# Fitting a minibinder to the MutT surface

How does a small protein grip a site where carboxylates crowd beside a hydrophobic pocket? Burying charge costs it water, while exposed backbone needs hydrogen-bond partners. That was the problem posed by the actinomycete 8-oxo-dGTP pyrophosphatase MutT, a NUDIX enzyme.

The target: MGSCAHGAAGPAGERLLGRQEFLATLPRRRLAAGALVRDEQGRFCLVEPTYKPRWILPGGTVETGESPREACAREIVEELGVALPVGRLLVLDPVAPDPPVDPHGALILAYDGGVWDGATIARFRLPGDELRSFRFVDVDEATGLLDAVNHRRVVAALDALRTGTVAELG

The starting binder, 85 residues with three helices: MTANEYNPNRRYTPGKIREILAQAEAAYRAVRRSPKSGDPILQRHARRLRRAILRVKAGENVQAAMIRLAAALRKVRKRLYGGWN

Computed backbone of the complex, before any changes:
Amino acid sequence: MGSCAHGAAGPAGERLLGRQEFLATLPRRRLAAGALVRDEQGRFCLVEPTYKPRWILPGGTVETGESPREACAREIVEELGVALPVGRLLVLDPVAPDPPVDPHGALILAYDGGVWDGATIARFRLPGDELRSFRFVDVDEATGLLDAVNHRRVVAALDALRTGTVAELG
Amino acid sequence: MTANEYNPNRRYTPGKIREILAQAEAAYRAVRRSPKSGDPILQRHARRLRRAILRVKAGENVQAAMIRLAAALRKVRKRLYGGWN
């Protein structure tokens, strides 16, 4: 919206920041996007990473030059081996900074990954060095697989589907 | 498909190349400092990342090299930091 009043020396003689310099000083947080991919029984897909103990939704971080939707679509191809359309936004989850472990926090998005039949699911192919397995689960089964933050996010995503809304967490 | 759909043939502009290359070099250094540096899968991805960095810097077939670099960077980050959550 408006420009900042930058680029002139202040009263103490120090140079005021130009637009690029100013933007570089602003806080940053990572963006990530996941997909709620469901079967015909209404169960949702979780994947089992080789690199940590808890299961997660298919998804990943948003990279330089990507929108969150583009990142979601890319991760579905990379992690499940199929191109599934990315539907509407279900969850917006701001994750607060937690220094020193997570100094910047995150904004996590979850999208509708659609409902798929057995023939489509049979075509899933996981990158075996990253993902050990996948499973379609209900909320109760997910309790033993997801951490509390991801479980809350999935519950919110399911509620958003049911109510036709977007769940804003945080 | 919308403009938000994944396209593996996406062109990398010079600005994107500079930024992603800086990220890749930082990630490669992080592997050496990591308590996970003994993980053979992480080391394999780190070697691929290093090779891709060198190919991008050499300037030959840069768009293909960037596709490989971005993929290797994602794998290294997932292994080092536990993915997106």

All structures and binding effects were computed, and none was tested experimentally. Each design came from the best so far, the parent, and its mutations carried forward only if it replaced that parent. Mutations always refer to the binder.

## A70S, R74E, N85F

Incorporating these mutations was predicted to reduce affinity. On helix 3, binder R74 had formed salt bridges with target E63 and E78, and A70 had grazed target E63. The binder's terminal N85 had hydrogen-bonded to target N150. No reliable pose emerged. Glutamate facing glutamates was a plausible cause, though not an isolated one.

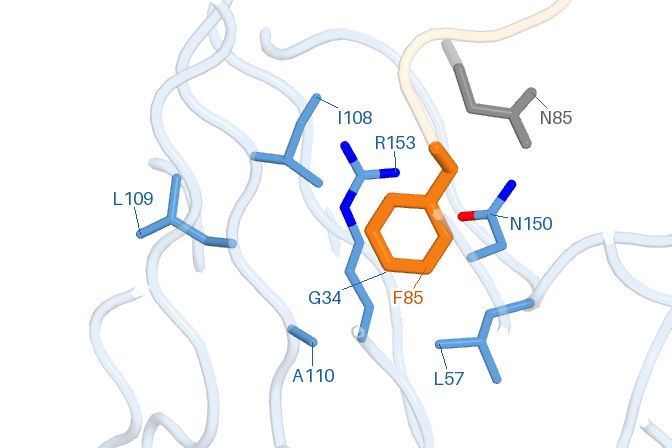
N85F near target L57, I108 and N150, with the old side chain gray, the new one orange and target residues blue. Dashes in these pictures mark polar contacts in a single prediction; the text counts only contacts that most of the models share.

## N4R, K16E, R51E

The predicted verdict was a large improvement, and this design became the parent. Binder R4, in the opening loop, now brushed target R69. Position 16 on helix 1 still only grazed target T64 and G65, and position 51 on helix 2 still had no steady contact. Elsewhere, binder Y6 gained packing against target V77, and binder R10 a hydrogen bond to the target's T64 backbone. The benefit may have been indirect, through a better-seated loop.

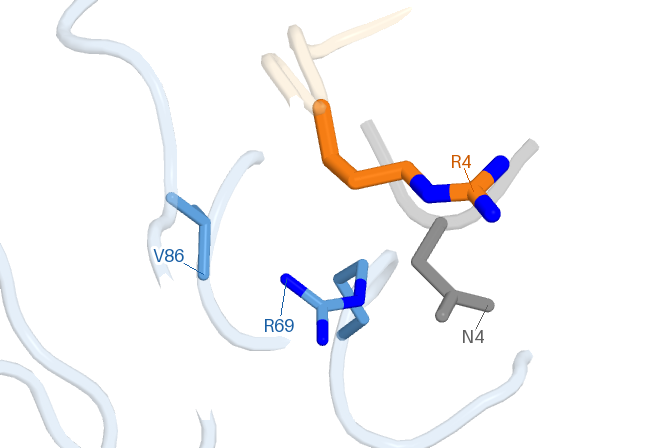
N4R near target R69 and V86, with the old binder laid onto the new pose.

## M1R, R10A, R77L, N85Q

This set was modeled as strongly unfavorable for binding. Binder M1 had lacked a steady partner, and N85 had only skimmed target K52 and N150. But R10 had held the target's T64 backbone, and R77 on helix 3 had paired with target E63. Losing those arginines might explain why no dependable pose appeared.

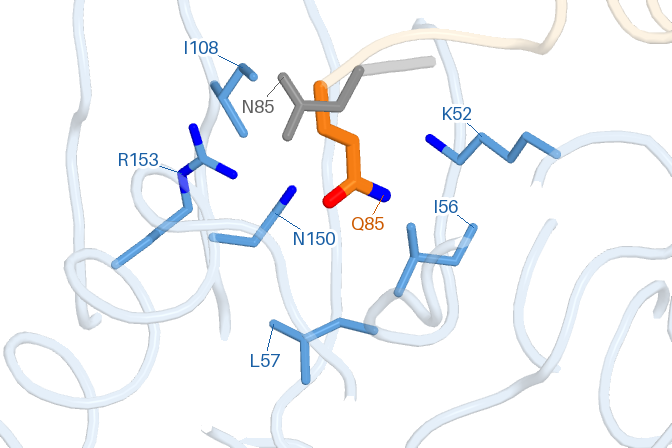
N85Q near target K52, I56 and N150.

## R4V, E5D, R10W, R77D

Relative to the parent, computed binding moved sharply downward. Binder R4 and E5 had made only glancing contacts. Tryptophan replaced the arginine lying against target T64 and G65, while aspartate put negative charge where target E63 had found a positive partner. Either could have hurt, but the pose was too uncertain to tell.

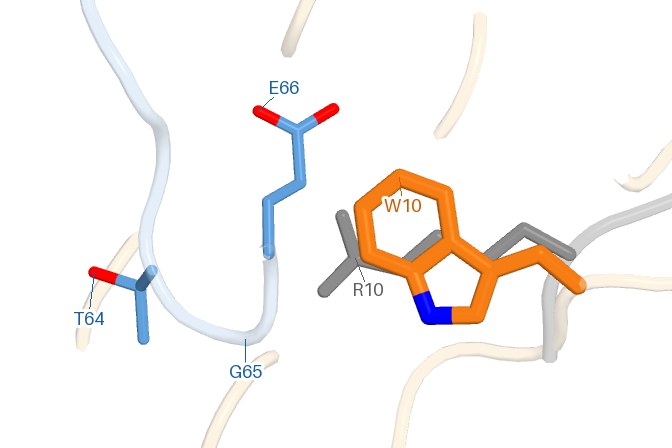
R10W beside target T64, G65 and E66.

## Q23G, R77Y, K78H

This design gave a large predicted affinity loss. Glycine on helix 1 gave up the hydrogen bond to target T64, and tyrosine lost the salt bridge to target E63. Binder K78 had bridged target E75, E79 and E130; histidine still rested against target Y51 but traded those bridges for a hydrogen bond to E130. Binder K75 also lost its bridge to target E130. A short, mostly neutral side chain probably suited this acidic cluster poorly.

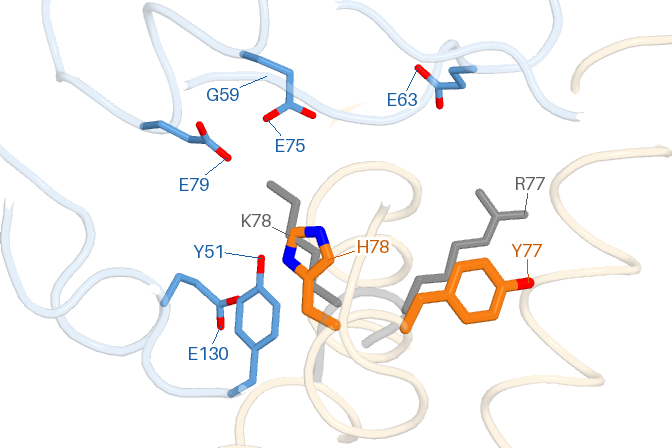
K78H and R77Y among target Y51, E63, E75, E79 and E130.

## R4M, E16D, E19D

Introducing these mutations lowered the expected affinity. Yet binder M4 settled against target R69 and E70 and made a backbone hydrogen bond with target V86. Both aspartates contacted target T64, D19 with a hydrogen bond, and binder R10 gained a salt bridge to target E66. The richer contacts did not explain the decline.

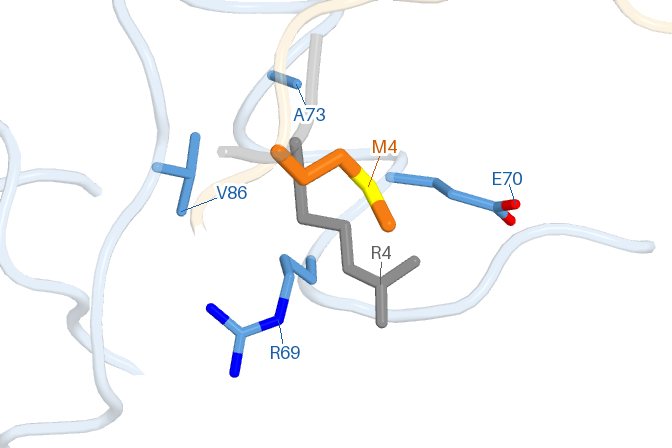
R4M near target R69, E70, A73 and V86.

## E5D, R44F, R74E

In sum, the prediction was a major setback. Binder R44 on helix 2 had paired with target D129, and binder R74 with target E78, whereas E5 had merely brushed target A73. No trustworthy pose remained. Reversing the charge might have eased repulsion from the target's own R74, but it presumably created new repulsion from the neighboring glutamates.

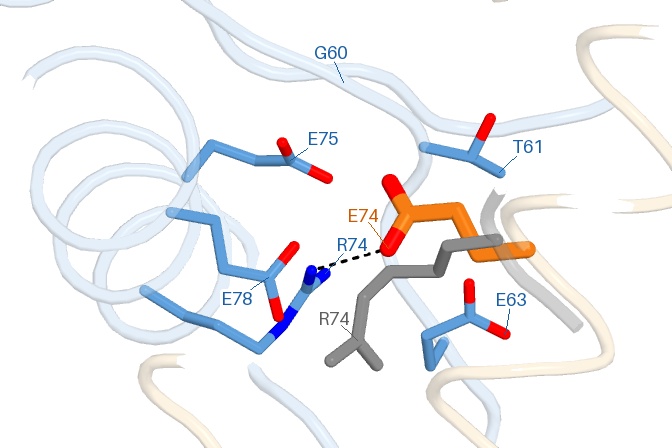
Binder R74E near target E63, R74 and E78.

## R4N, E16S, R74L

These mutations were highly unfavorable for predicted binding. Binder R4 and E16 had touched only lightly, making R74L the likeliest culprit, although the design could not be placed reliably. Leucine could offer packing, but no charge to pair with target E78.

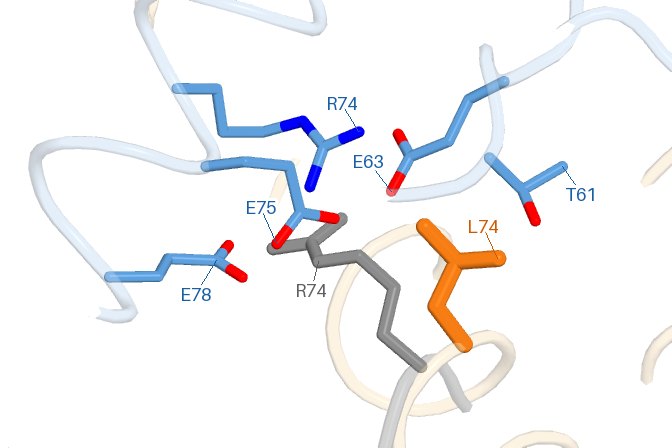
Binder R74L near target E63, R74 and E78.

## Y6L, R77K, K78E

Modeled binding fell far below the parent's. Binder Y6 had lain across target A73, R74 and V77, and leucine removed its ring. R77K preserved charge, but K78E put an acid at the position that had faced target E75, E79 and E130. Repulsion was a reasonable inference, with no credible pose to confirm it.

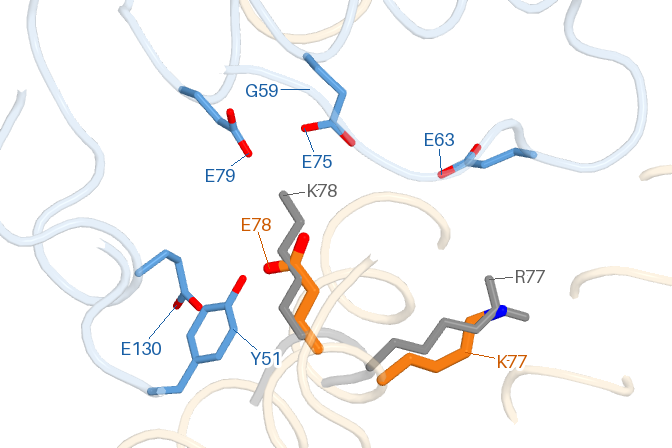
K78E and R77K near target E63, E75, E79 and E130.

## R10L, K78F, G82I

The result was a steep loss in computed affinity. Hydrophobic side chains could reproduce neither binder R10's hydrogen bond nor K78's salt bridges. In the binder's tail, G82 had made a backbone hydrogen bond to target K52, and branched isoleucine may have restricted that conformation. The pose was unresolved.

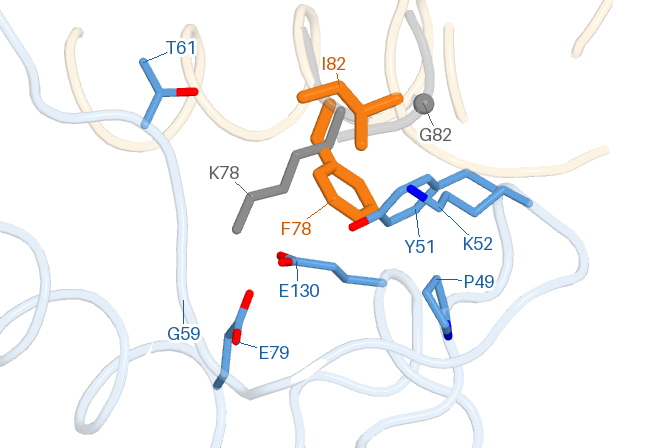
K78F and G82I near target Y51, K52, E79 and E130, with the variant laid onto the parent's pose.

## E16H, R44S, R79F, N85Y

Making these mutations was predicted to weaken binding. Histidine leaned on target T64 and G65, tyrosine met target I56, and binder R10 and K75 gained salt bridges. However, serine lost the bridge to target D129, and phenylalanine on helix 3 lost the hydrogen bond to target T50. Binder I41 also left target D129. The gains apparently fell short of these losses.

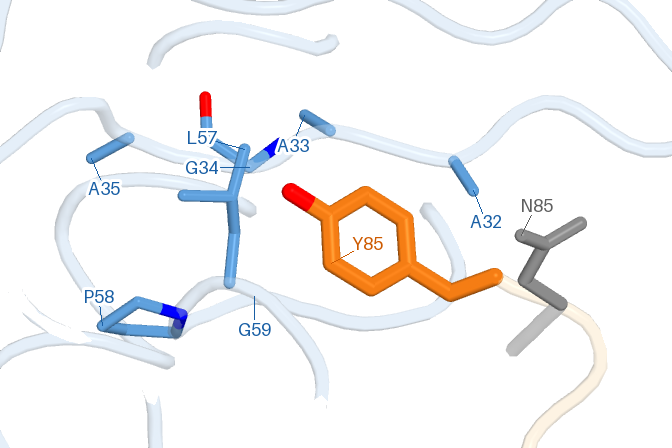
N85Y with target A32, G34, L57 and G59.

## E16K, R44K, N85Q

The model's verdict was a severe setback. Binder K44 kept the bridge to target D129, K16 lay against target G65, and Q85 hydrogen-bonded to target K52 and N150. Binder R10 exchanged its bond to the target's T64 backbone for a bridge to E66. That exchange, or undoing K16E, may have mattered, but the contacts hardly explained so large a drop.

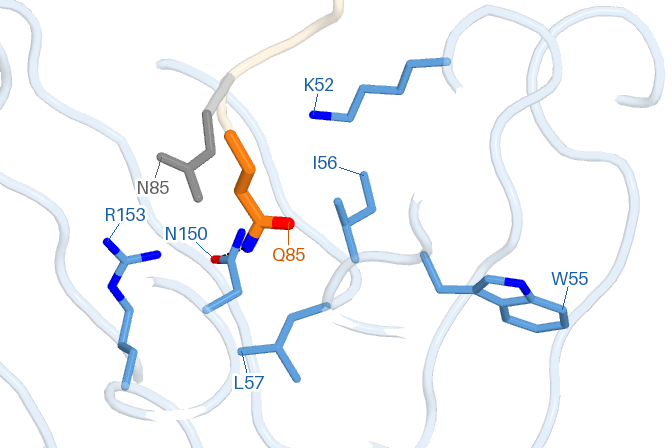
N85Q beside target K52, I56 and N150.

## Y6W, E16G, I20Q, G83D

This combination was predicted to be very unfavorable. The binder shifted, and W6 retained target R74 but lost A73 and V77. Binder positions 16, 19, 20 and 23 all let go of target T64. In the tail, position 83 no longer grazed target Y51, and G82 lost its bond to target K52. Helix-loosening glycine and the loss of isoleucine's packing may have helped unseat helix 1.

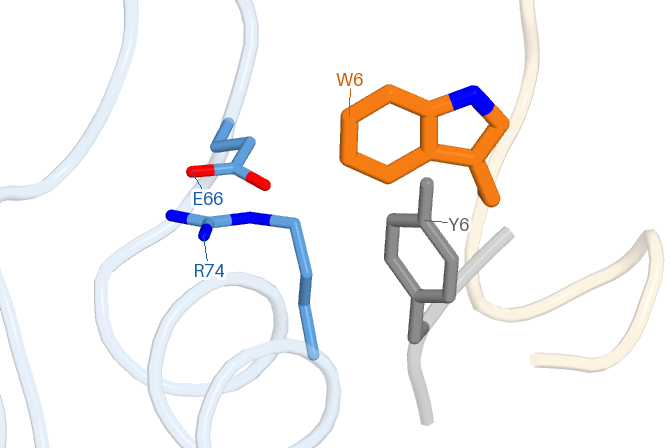
Y6W near target E66 and R74, with the old binder laid onto the new pose.

## M1I, I20Q, R74K

Against the parent, expected binding dropped steeply. Binder M1 had made no steady contact, but I20 had rested on target T64, and binder R74 had bridged to target E78. No convincing pose emerged. Lysine kept the charge, so arginine's reach and shape may have mattered, though I20Q could equally have been responsible.

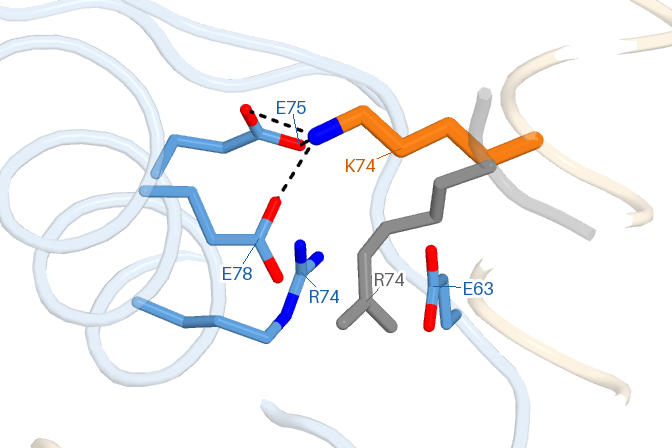
Binder R74K near target E63, R74 and E78.

## A26V, S37R, A65N, I67R

This design brought a predicted affinity gain and became the parent. None of these positions, in helix 1, the following loop and helix 3, touched the target steadily before or after. Binder R79 gained a hydrogen bond to the target's D129 backbone, suggesting an indirect adjustment that could not be credited to any one mutation.

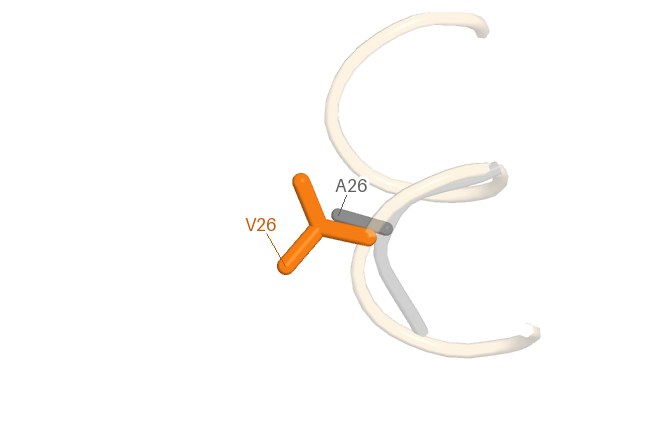
A26V, with no target residue close enough to be drawn.

## I17R, R18A, R48E

Incorporating these mutations left predicted affinity about the same, so the parent stayed. These positions on helices 1 and 2 lacked steady target contacts in either form. Binder E16 gained packing against target G65, while K75 and K78 lost their bridges to target E130 and W84 lost touch with target L57. The contacts did not explain why those losses cost so little.

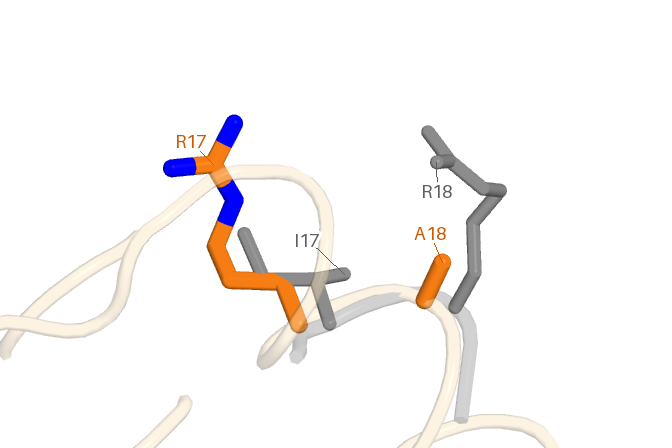
I17R and R18A, with no target residue near enough to be shown.

## What the target asked of a binder

The best design carried N4R, K16E and R51E together with A26V, S37R, A65N and I67R. It was predicted to bind far better than the start, with a confidently modeled interface.

Its sequence: MTAREYNPNRRYTPGEIREILAQAEVAYRAVRRSPKRGDPILQRHARRLREAILRVKAGENVQANMRRLAAALRKVRKRLYGGWN

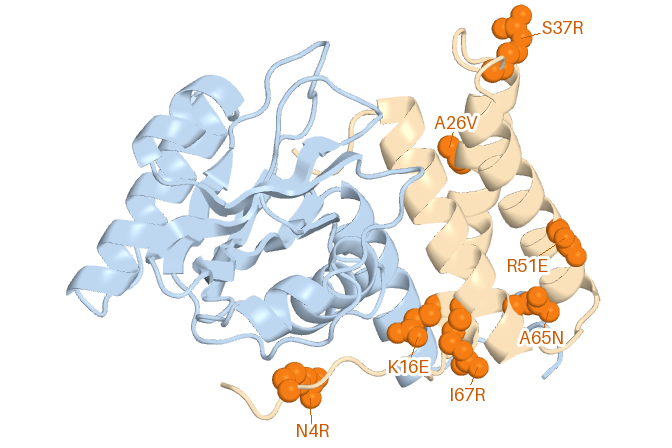
The final complex, with the target pale blue, the binder pale orange and side chains that differ from the start as orange spheres.

The predictions favored long, positive side chains on helix 3: binder R74, K75, R77 and K78 facing target E63, E75, E78, E79 and E130, with R79 bonding to target T50 and D129. On helix 2, binder I41, R44 and H45 offered target D129 packing, charge and hydrogen bonding.

In the tail, the favored designs kept flexible G82, polar N85 and aromatic W84, which filled the pocket around target A32, G34, L57 and I108, although no mutation tested it. At the other end, aromatic Y6 lay on a target helix, while binder R10, E19, I20 and Q23 surrounded target T64 with packing and hydrogen bonds.

The predictions disfavored designs that neutralized or reversed the binder's acid-facing charges, or replaced R10, Y6 or I20. Even arginine-to-lysine swaps appeared only in designs predicted to bind more weakly, and extra contacts alone guaranteed nothing. Because mutations always came in groups, each preference remained an inference.